# Editing a minibinder against a Tll0287-like protein

The surface this binder covers is mostly helical, with exposed phenylalanine and methionine side chains among lysines and small residues, and loops alongside. It belongs to a Tll0287-like domain-containing protein from Flavobacteriales, and the sequence may represent just one domain.

Target: MKKLTLLFIPFLFAACSENQINDEESQKNNTADSLAKVKQEVQKEEIKKYEDLGFKYATTTKATLGKNLMGAISSGGTEHALSFCNVQAIPLTDSMSREHNATISRVSDKPRNQNNAANAKELEEIEFYKTQIAEGKSGKEIQPHVEIKENKVHFYYPIITNEMCLQCHGTKNEEVKPATLAMLSEMYPEDQATGYKTNEVRGIWSIVFEK

Starting binder, 76 residues: SLGDAFEEAFNKIMAAAEKMAKDKAKYAKLLKEGKFTVDLIKQFQKDNGVTQKDINLFVMYSGDDELYVIFKRAIQ

This is the structural model for those sequences.
């Protein structure tokens, strides 16, 4: 509040006006820069919040799938475990979705269960992560992708095959034994989820938060 | 059962990683290249009562990469 410029002498006014204009413009620019910096930091913090939350939900859901998988393998081998060797996490995550106002899904471009088929946006995310793997990035270097919308936040994170995955997703009649293939044909007649090697993108976590 | 043992190990590790976020300075010194996989895991196990069996079960299912990512995210 320094608009009391009584320096309106024509020559001194030009100098005072220029100096006051420059000072006022500099303060406006510094204030605008500070506000932009704060907004950028708030946006960064919000993205990190949802990265952490989505990663927590994905890993917690993965733990439940692992319990069932390990239990089934130990009691009946890979063939018995087949009902737990899929991208289908929806029934196991309904309680988490209700508690945290989120929808937790595992989707694929080559689904075992057609209900887990990726939509157009999810297919773009899958291709993005396949490109990162092809460029030589490791699982340690892969980052989740968060998109913040007005009333929703979308979280994506890849599901990358390891040796354990190949019992159900590897090469037919090699890693996927004949007995397992027979079960696949019966349980999942439209199965597209074999022929994987290690370190390939099997699908993605697709998690939607309501703001 | 093996499923129950796995779930217990996984949940213990996840809860302990959440505590690790409260002690960032302690673990950040161990995040240096080469020391992350050995000294950090040893200190994490000592601080939280996480057994080697718990670690082995987690890694068998999730891989070393995921354990690394969990630790890195906890102390960032």
């Amino acid at each position: 509040m320094k608009k009391l410029t009584l320096l309106f002498i024509p020559f001194l006014f030009a100098a005072c006006s220029e100096n006051q204009i420059n000072d006022e413009e500099s303060q406006k620019n510094n204030t605008a820069d500070s506000l932009a910096k704060v907004k950028q930091e708030v946006q960064k913090e919000e993205i990190k919040k949802y990265e952490d939350l989505g990663f927590k939900y994905a890993t917690t859901t993965k733990a439940t799938l692992g319990k069932n998988l390990m239990g089934a393998i130990s009691s009946g081998g890979t063939e018995h475990a087949l009902s737990f060797c899929n991208v289908q996490a929806i029934p196991l995550t309904d309680s988490m979705s209700r508690e945290h106002n989120a929808t937790i899904s595992r989707v694929s471009d080559k689904p075992r269960n057609q209900n887990n088929a990726a939509n157009a946006k999810e297919l773009e995310e899958i291709e993005f992560y396949k490109t990162q793997i092809a460029e030589g990035k490791s699982g340690k270097e892969i980052q989740p992708h968060v998109e913040i919308k007005e009333n929703k936040v979308h979280f994506y994170y890849p599901i990358i095959t390891n040796e354990m995955c190949l019992q159900c997703h590897g090469t037919k009649n090699e890693e996927v034994k004949p007995a397992t293939l027979a079960m696949l044909s019966e349980m999942y007649p439209e199965d597209q989820a074999t022929g994987y090697k290690t370190n390939e993108v099997r699908g993605i976590w697709s998690i939607v938060f309501e703001k | 059962s093996l499923g129950d043992a796995f779930e217990e190990a996984f949940n213990k590790i996840m809860a302990a990683a959440e505590k690790m976020a409260k002690d960032k300075a302690k673990y950040a010194k161990l995040l240096k290249e080469g020391k992350f996989t050995v000294d950090l895991i040893k200190q994490f196990q000592k601080d939280n009562g996480v057994t080697q069996k718990d670690i082995n079960l987690f890694v068998m299912y999730s891989g070393d990469d995921e354990l690394y990512v969990i630790f890195k995210r906890a102390i960032q």

All structures and all effects of edits are computed predictions, not measurements. Each variant is built on and compared with the parent, the best design so far.

## 1. Gly3 to Tyr, Glu7 to Trp

The predicted effect is strongly negative. In the parent's first helix, Gly3 grazes target Lys67, Met70 and Gly71, while Glu7 forms a salt bridge with that lysine. The variant cannot be placed reliably, so lost charge pairing and added bulk are both possible causes.

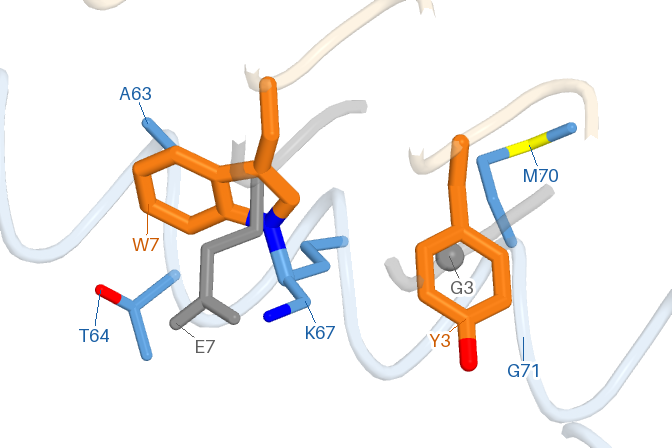
Binder Gly3 to Tyr and Glu7 to Trp, old side chains gray and new ones orange, with target Ala63, Lys67, Met70 and Gly71 in blue. Each close-up shows one of several predicted models, with close polar atoms joined by dashes; only those that persist from model to model count as bonds in the text.

## 2. Glu18 to Gln, Ile70 to Lys

Predicted affinity is much lower, and no dependable binding mode emerges. Binder Glu18 has no consistent partner in the parent, whereas Ile70 rests against target Phe55. Putting a charge into that hydrophobic contact is the likelier problem, though the edits are not tested separately.

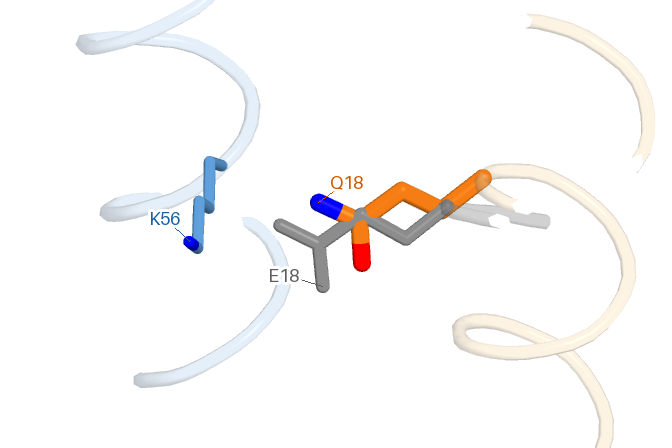
Binder Glu18 to Gln, overlaid on the parent's pose, with target Lys56.

## 3. Val69 to Asn, Arg73 to Tyr

The modelled interaction gets much stronger. In the binder's fifth helix, Asn69 keeps valine's contact with target Phe55 and adds hydrogen bonds to target Tyr157 and the Gly139 backbone. Binder Tyr73 gives up arginine's salt bridges to target Glu51 and Asp52, but lies against Phe55 and Pro144 and hydrogen-bonds to Gln143.

Elsewhere, binder Leu57 reaches target Met70, binder Ile70 meets target Thr59, and binder Lys72 bonds to the target's Lys140 backbone. A closer fit around Phe55 and the nearby loop may explain the gain, which belongs to the pair. Both edits are carried forward.

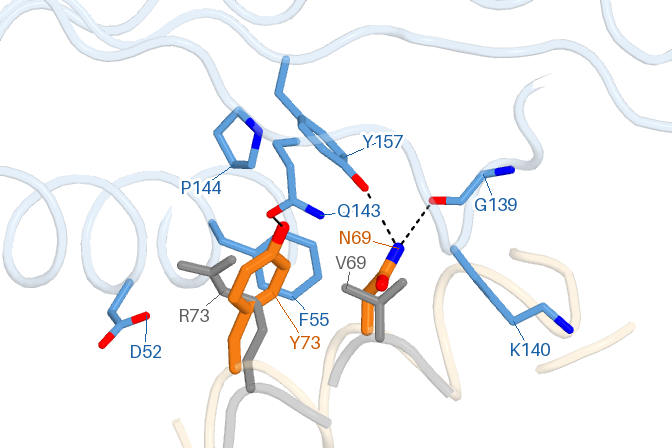
Binder Val69 to Asn and Arg73 to Tyr, with target Phe55, Gly139, Gln143, Pro144 and Tyr157.

## 4. Tyr61 to Thr

This edit is predicted to destabilize the complex greatly. Tyr61, in the binder's fourth helix, covers target Lys62, Gly66, Met70 and Met164 and hydrogen-bonds to the Lys62 and Gly66 backbone. Threonine keeps only the main-chain bond to target Asn162, and binder Leu57 loses target Met70. The short side chain seems unable to fill the space over the glycine.

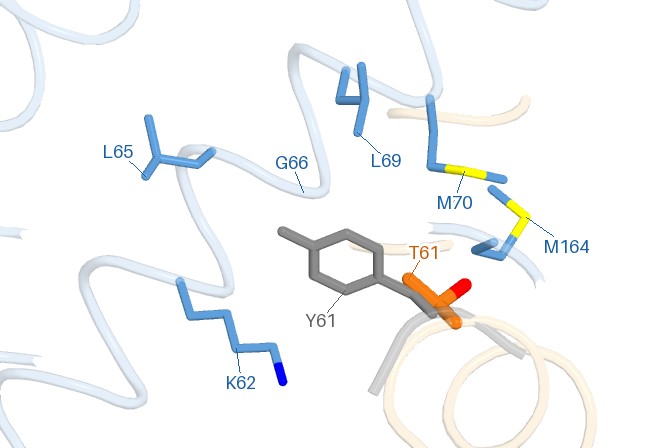
Binder Tyr61 to Thr, with target Lys62, Gly66, Met70 and Met164.

## 5. Tyr61 to Asp, Ser62 to Gln

The modelled interaction gets far weaker, leaving the binder's position uncertain. Binder Ser62 only brushes target Lys62 and Asn162 in the parent. Exchanging the Tyr61 ring for a small charged group could account for the loss, but glutamine may contribute.

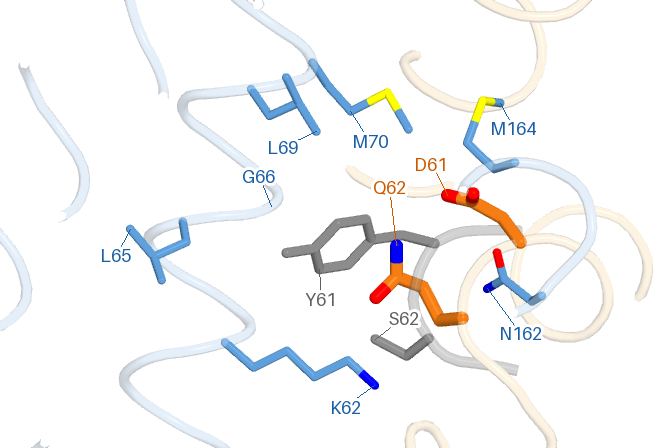
Binder Tyr61 to Asp and Ser62 to Gln, with target Lys62, Gly66, Met70 and Asn162.

## 6. Phe6 to Gln, Tyr61 to Leu

Together these have a large negative predicted effect, with no trustworthy structure of the complex. The parent's Phe6 lies across target Ala63, Gly66, Lys67 and Met70, sharing a patch with binder Tyr61. Polar glutamine and smaller leucine probably cover it less well than flat rings do.

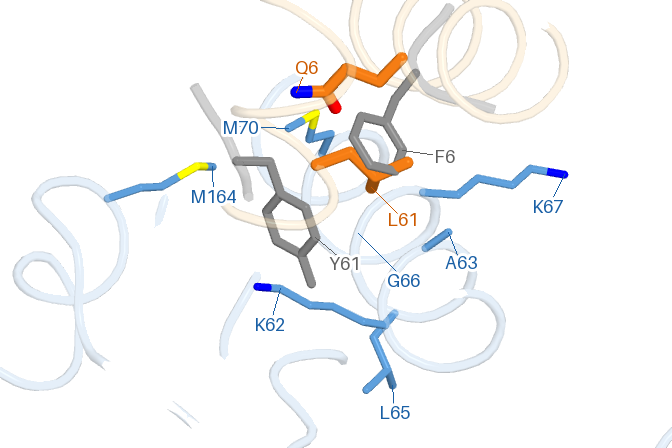
Binder Phe6 to Gln and Tyr61 to Leu, overlaid on the parent's pose, with target Ala63, Gly66, Lys67 and Met70.

## 7. Phe6 to Leu, Phe10 to Asn

Predicted affinity is far lower. In the parent, Phe10 extends the first helix's aromatic face over target Thr59, Thr60 and Ala63. The variant has no reliable placement even with binder Tyr61 intact, suggesting that at least one of these phenylalanines matters in its own right.

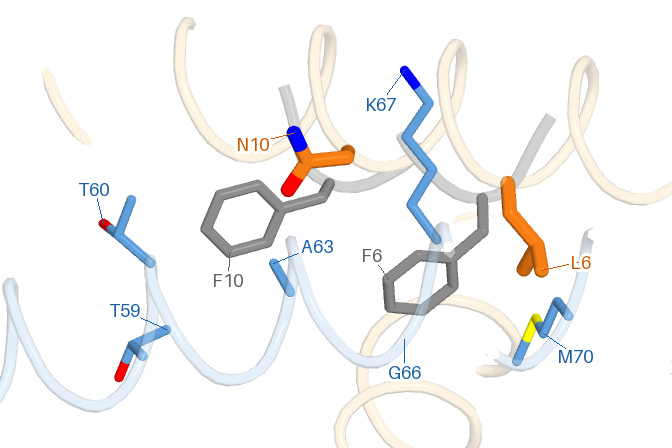
Binder Phe6 to Leu and Phe10 to Asn, overlaid on the parent's pose, with target Thr59, Ala63, Gly66 and Met70.

## 8. Tyr73 to His

Histidine is predicted to destabilize the complex severely, and its own contacts cannot be trusted. Smaller and more polar than tyrosine, it may fail to span target Phe55 and Pro144 or reach Gln143. An aromatic ring alone appears insufficient.

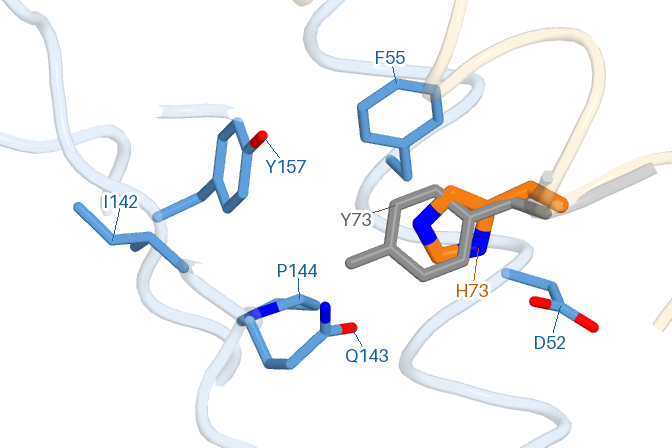
Binder Tyr73 to His, with target Phe55, Ile142, Gln143 and Pro144.

## 9. Gly3 to Trp, Asn69 to Trp

The predicted effect is sharply negative, and the binder finds no convincing position. Tryptophan is unlikely to reproduce asparagine's bonds to target Gly139 and Tyr157. Bulk at binder position 3 may also crowd the target helix, as suspected in variant 1, but neither variant isolates it.

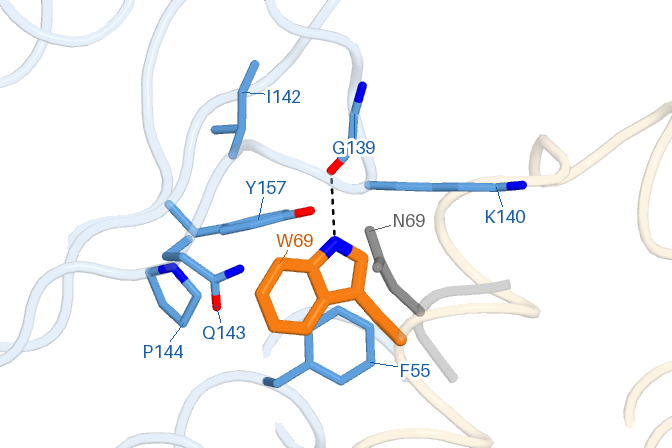
Binder Asn69 to Trp, with target Phe55, Gly139, Lys140 and Tyr157.

## 10. Ser62 to Phe

Predicted affinity is higher. Where serine hardly reaches the target, phenylalanine settles against target Thr59, Lys62 and Ala63, apparently filling unused space with nonpolar surface. Binder Tyr61 also gains target Leu69, and binder Tyr73 bonds to the target's Ile142 backbone. This variant becomes the parent.

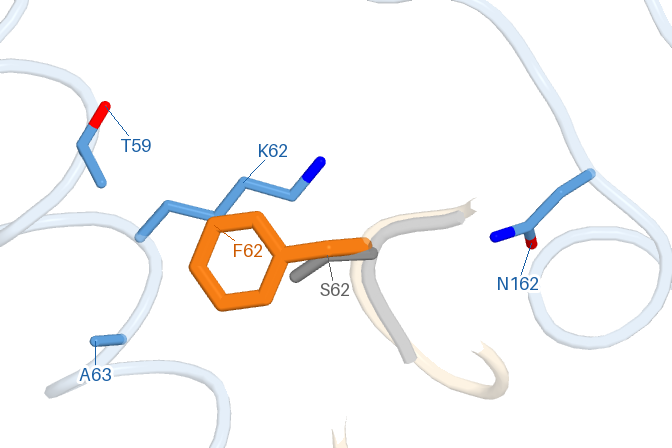
Binder Ser62 to Phe, with target Thr59, Lys62, Ala63 and Asn162.

## 11. Tyr68 to Phe

The modelled interaction is essentially unchanged. Either ring leans on target Lys140, so the hydroxyl looks dispensable. The bond from binder Tyr73 to target Ile142 disappears without evident cost. The parent keeps Tyr68.

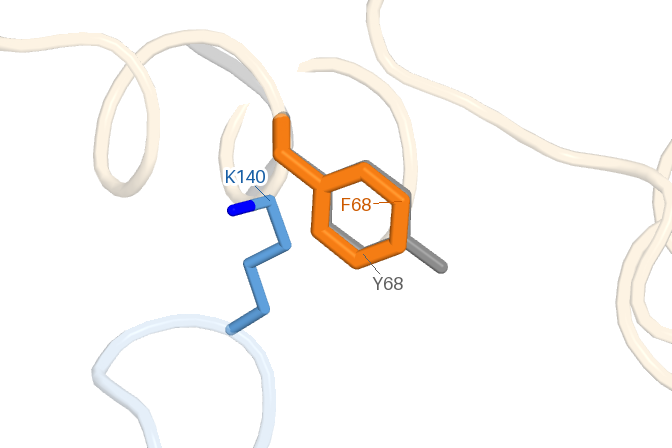
Binder Tyr68 to Phe, with target Lys140.

## 12. Glu66 to Leu

With leucine, the modelled interaction gets much weaker. Glu66, in the binder's fifth helix, forms a salt bridge with target Lys62. Leucine instead touches target Phe55 and Thr59, while binder Tyr61 loses target Leu69. The new hydrophobic contact apparently cannot make up for taking away the lysine's charge partner.

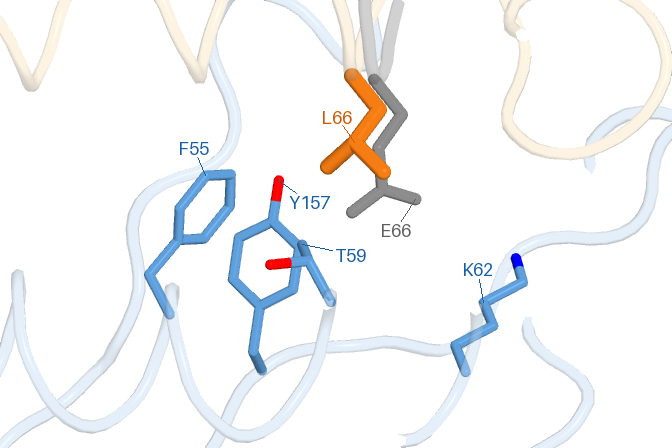
Binder Glu66 to Leu, with target Phe55, Thr59, Lys62 and Tyr157.

## 13. Phe10 to Tyr

The predicted effect is about neutral. Tyrosine retains target Thr59 and Ala63 but not Thr60, and the binder's Tyr61 and Tyr73 lose target Leu69 and Ile142, respectively. Keeping the ring may be enough here, and the edit is not adopted.

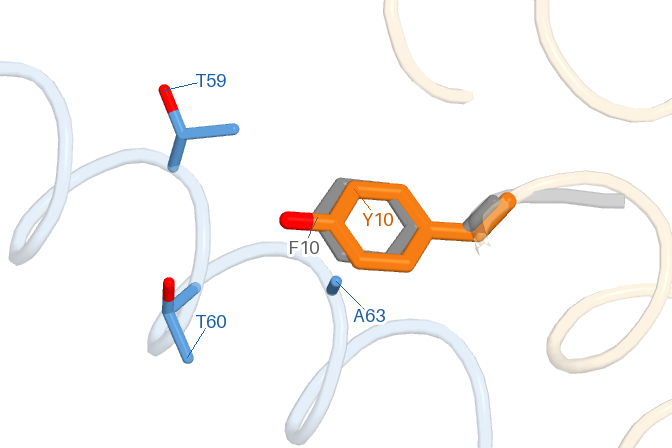
Binder Phe10 to Tyr, with target Thr59, Thr60 and Ala63.

## 14. Phe10 to Tyr, Phe62 to Tyr

Predicted affinity stays about level. Binder Tyr10 rests only on target Ala63, while binder Tyr62 lies against target Lys62 and Ala63 and hydrogen-bonds to the Thr59 and Ala63 backbone. The target Leu69 and Ile142 contacts drop out again, as does a salt bridge from binder Asp65 to target Lys140. Gains and losses may cancel, and the parent stands.

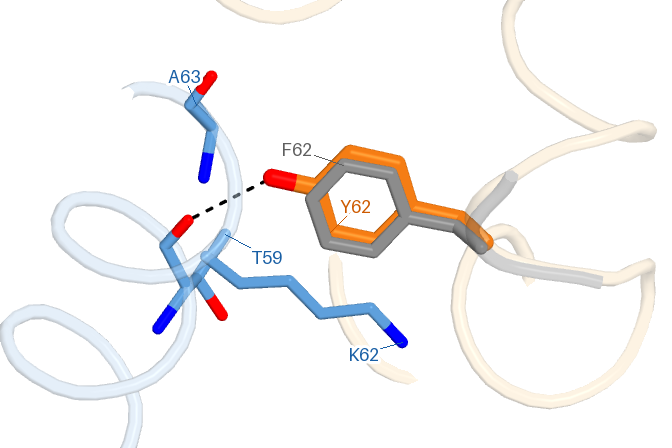
Binder Phe62 to Tyr, with target Thr59, Lys62 and Ala63.

## 15. Phe62 to Gln

Glutamine is predicted to destabilize the complex substantially. It touches and hydrogen-bonds to target Lys62 but loses the ring's packing against Thr59 and Ala63. Binder Glu66 gains a bond to target Thr59, and binder Gln76 meets target Lys48, yet these seem a poor substitute for aromatic coverage.

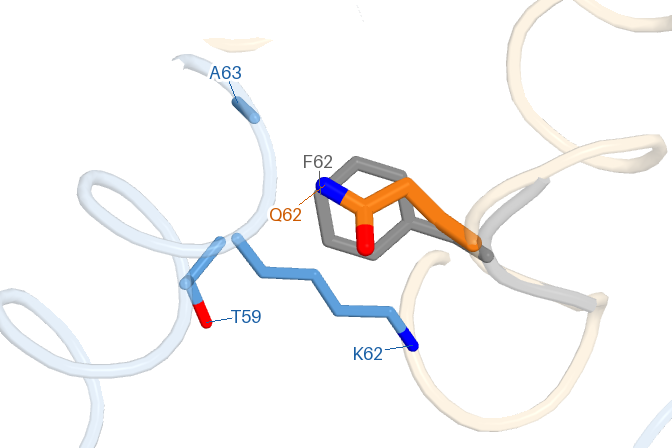
Binder Phe62 to Gln, with target Thr59, Lys62 and Ala63.

## The resulting design

Variant 10 is the best overall, carrying Ser62 to Phe, Val69 to Asn and Arg73 to Tyr. Its interface is modelled with confidence, and its predicted affinity is much higher than the starting binder's.

Final binder: SLGDAFEEAFNKIMAAAEKMAKDKAKYAKLLKEGKFTVDLIKQFQKDNGVTQKDINLFVMYFGDDELYNIFKYAIQ

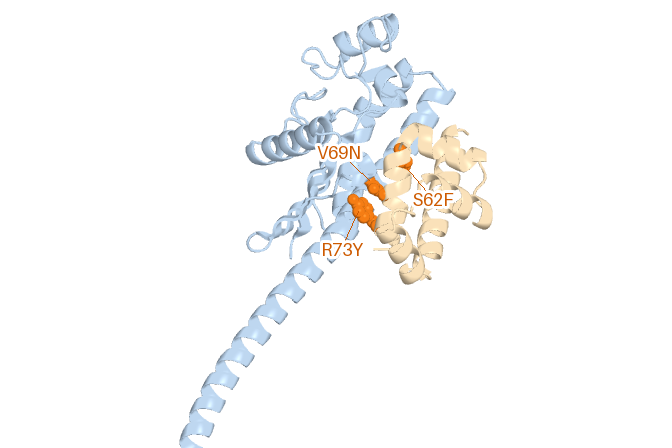
The final complex, target pale blue and binder pale orange, with side chains that differ from the start as orange spheres.

## What this target wants

The predictions favor aromatic rings along the target helix from Thr59 to Met70, supplied by binder positions 6, 10, 61 and 62. Tyr61 combines broad packing with hydrogen bonds to the target backbone, while positions 10 and 62 accept phenylalanine or tyrosine.

Around target Phe55, Pro144 and Tyr157, they favor the binder's compact polar Asn69, hydrophobic Ile70 and aromatic Tyr73. Target Lys62 is best served by an acidic partner at binder position 66, and target Lys140 by either phenylalanine or tyrosine at binder position 68.

Single edits argue against binder Thr61, Gln62, Leu66 and His73. Paired edits also caution, less conclusively, against bulk at binder positions 3 and 69, a charge at 70, and removing Glu7 or the first helix's rings.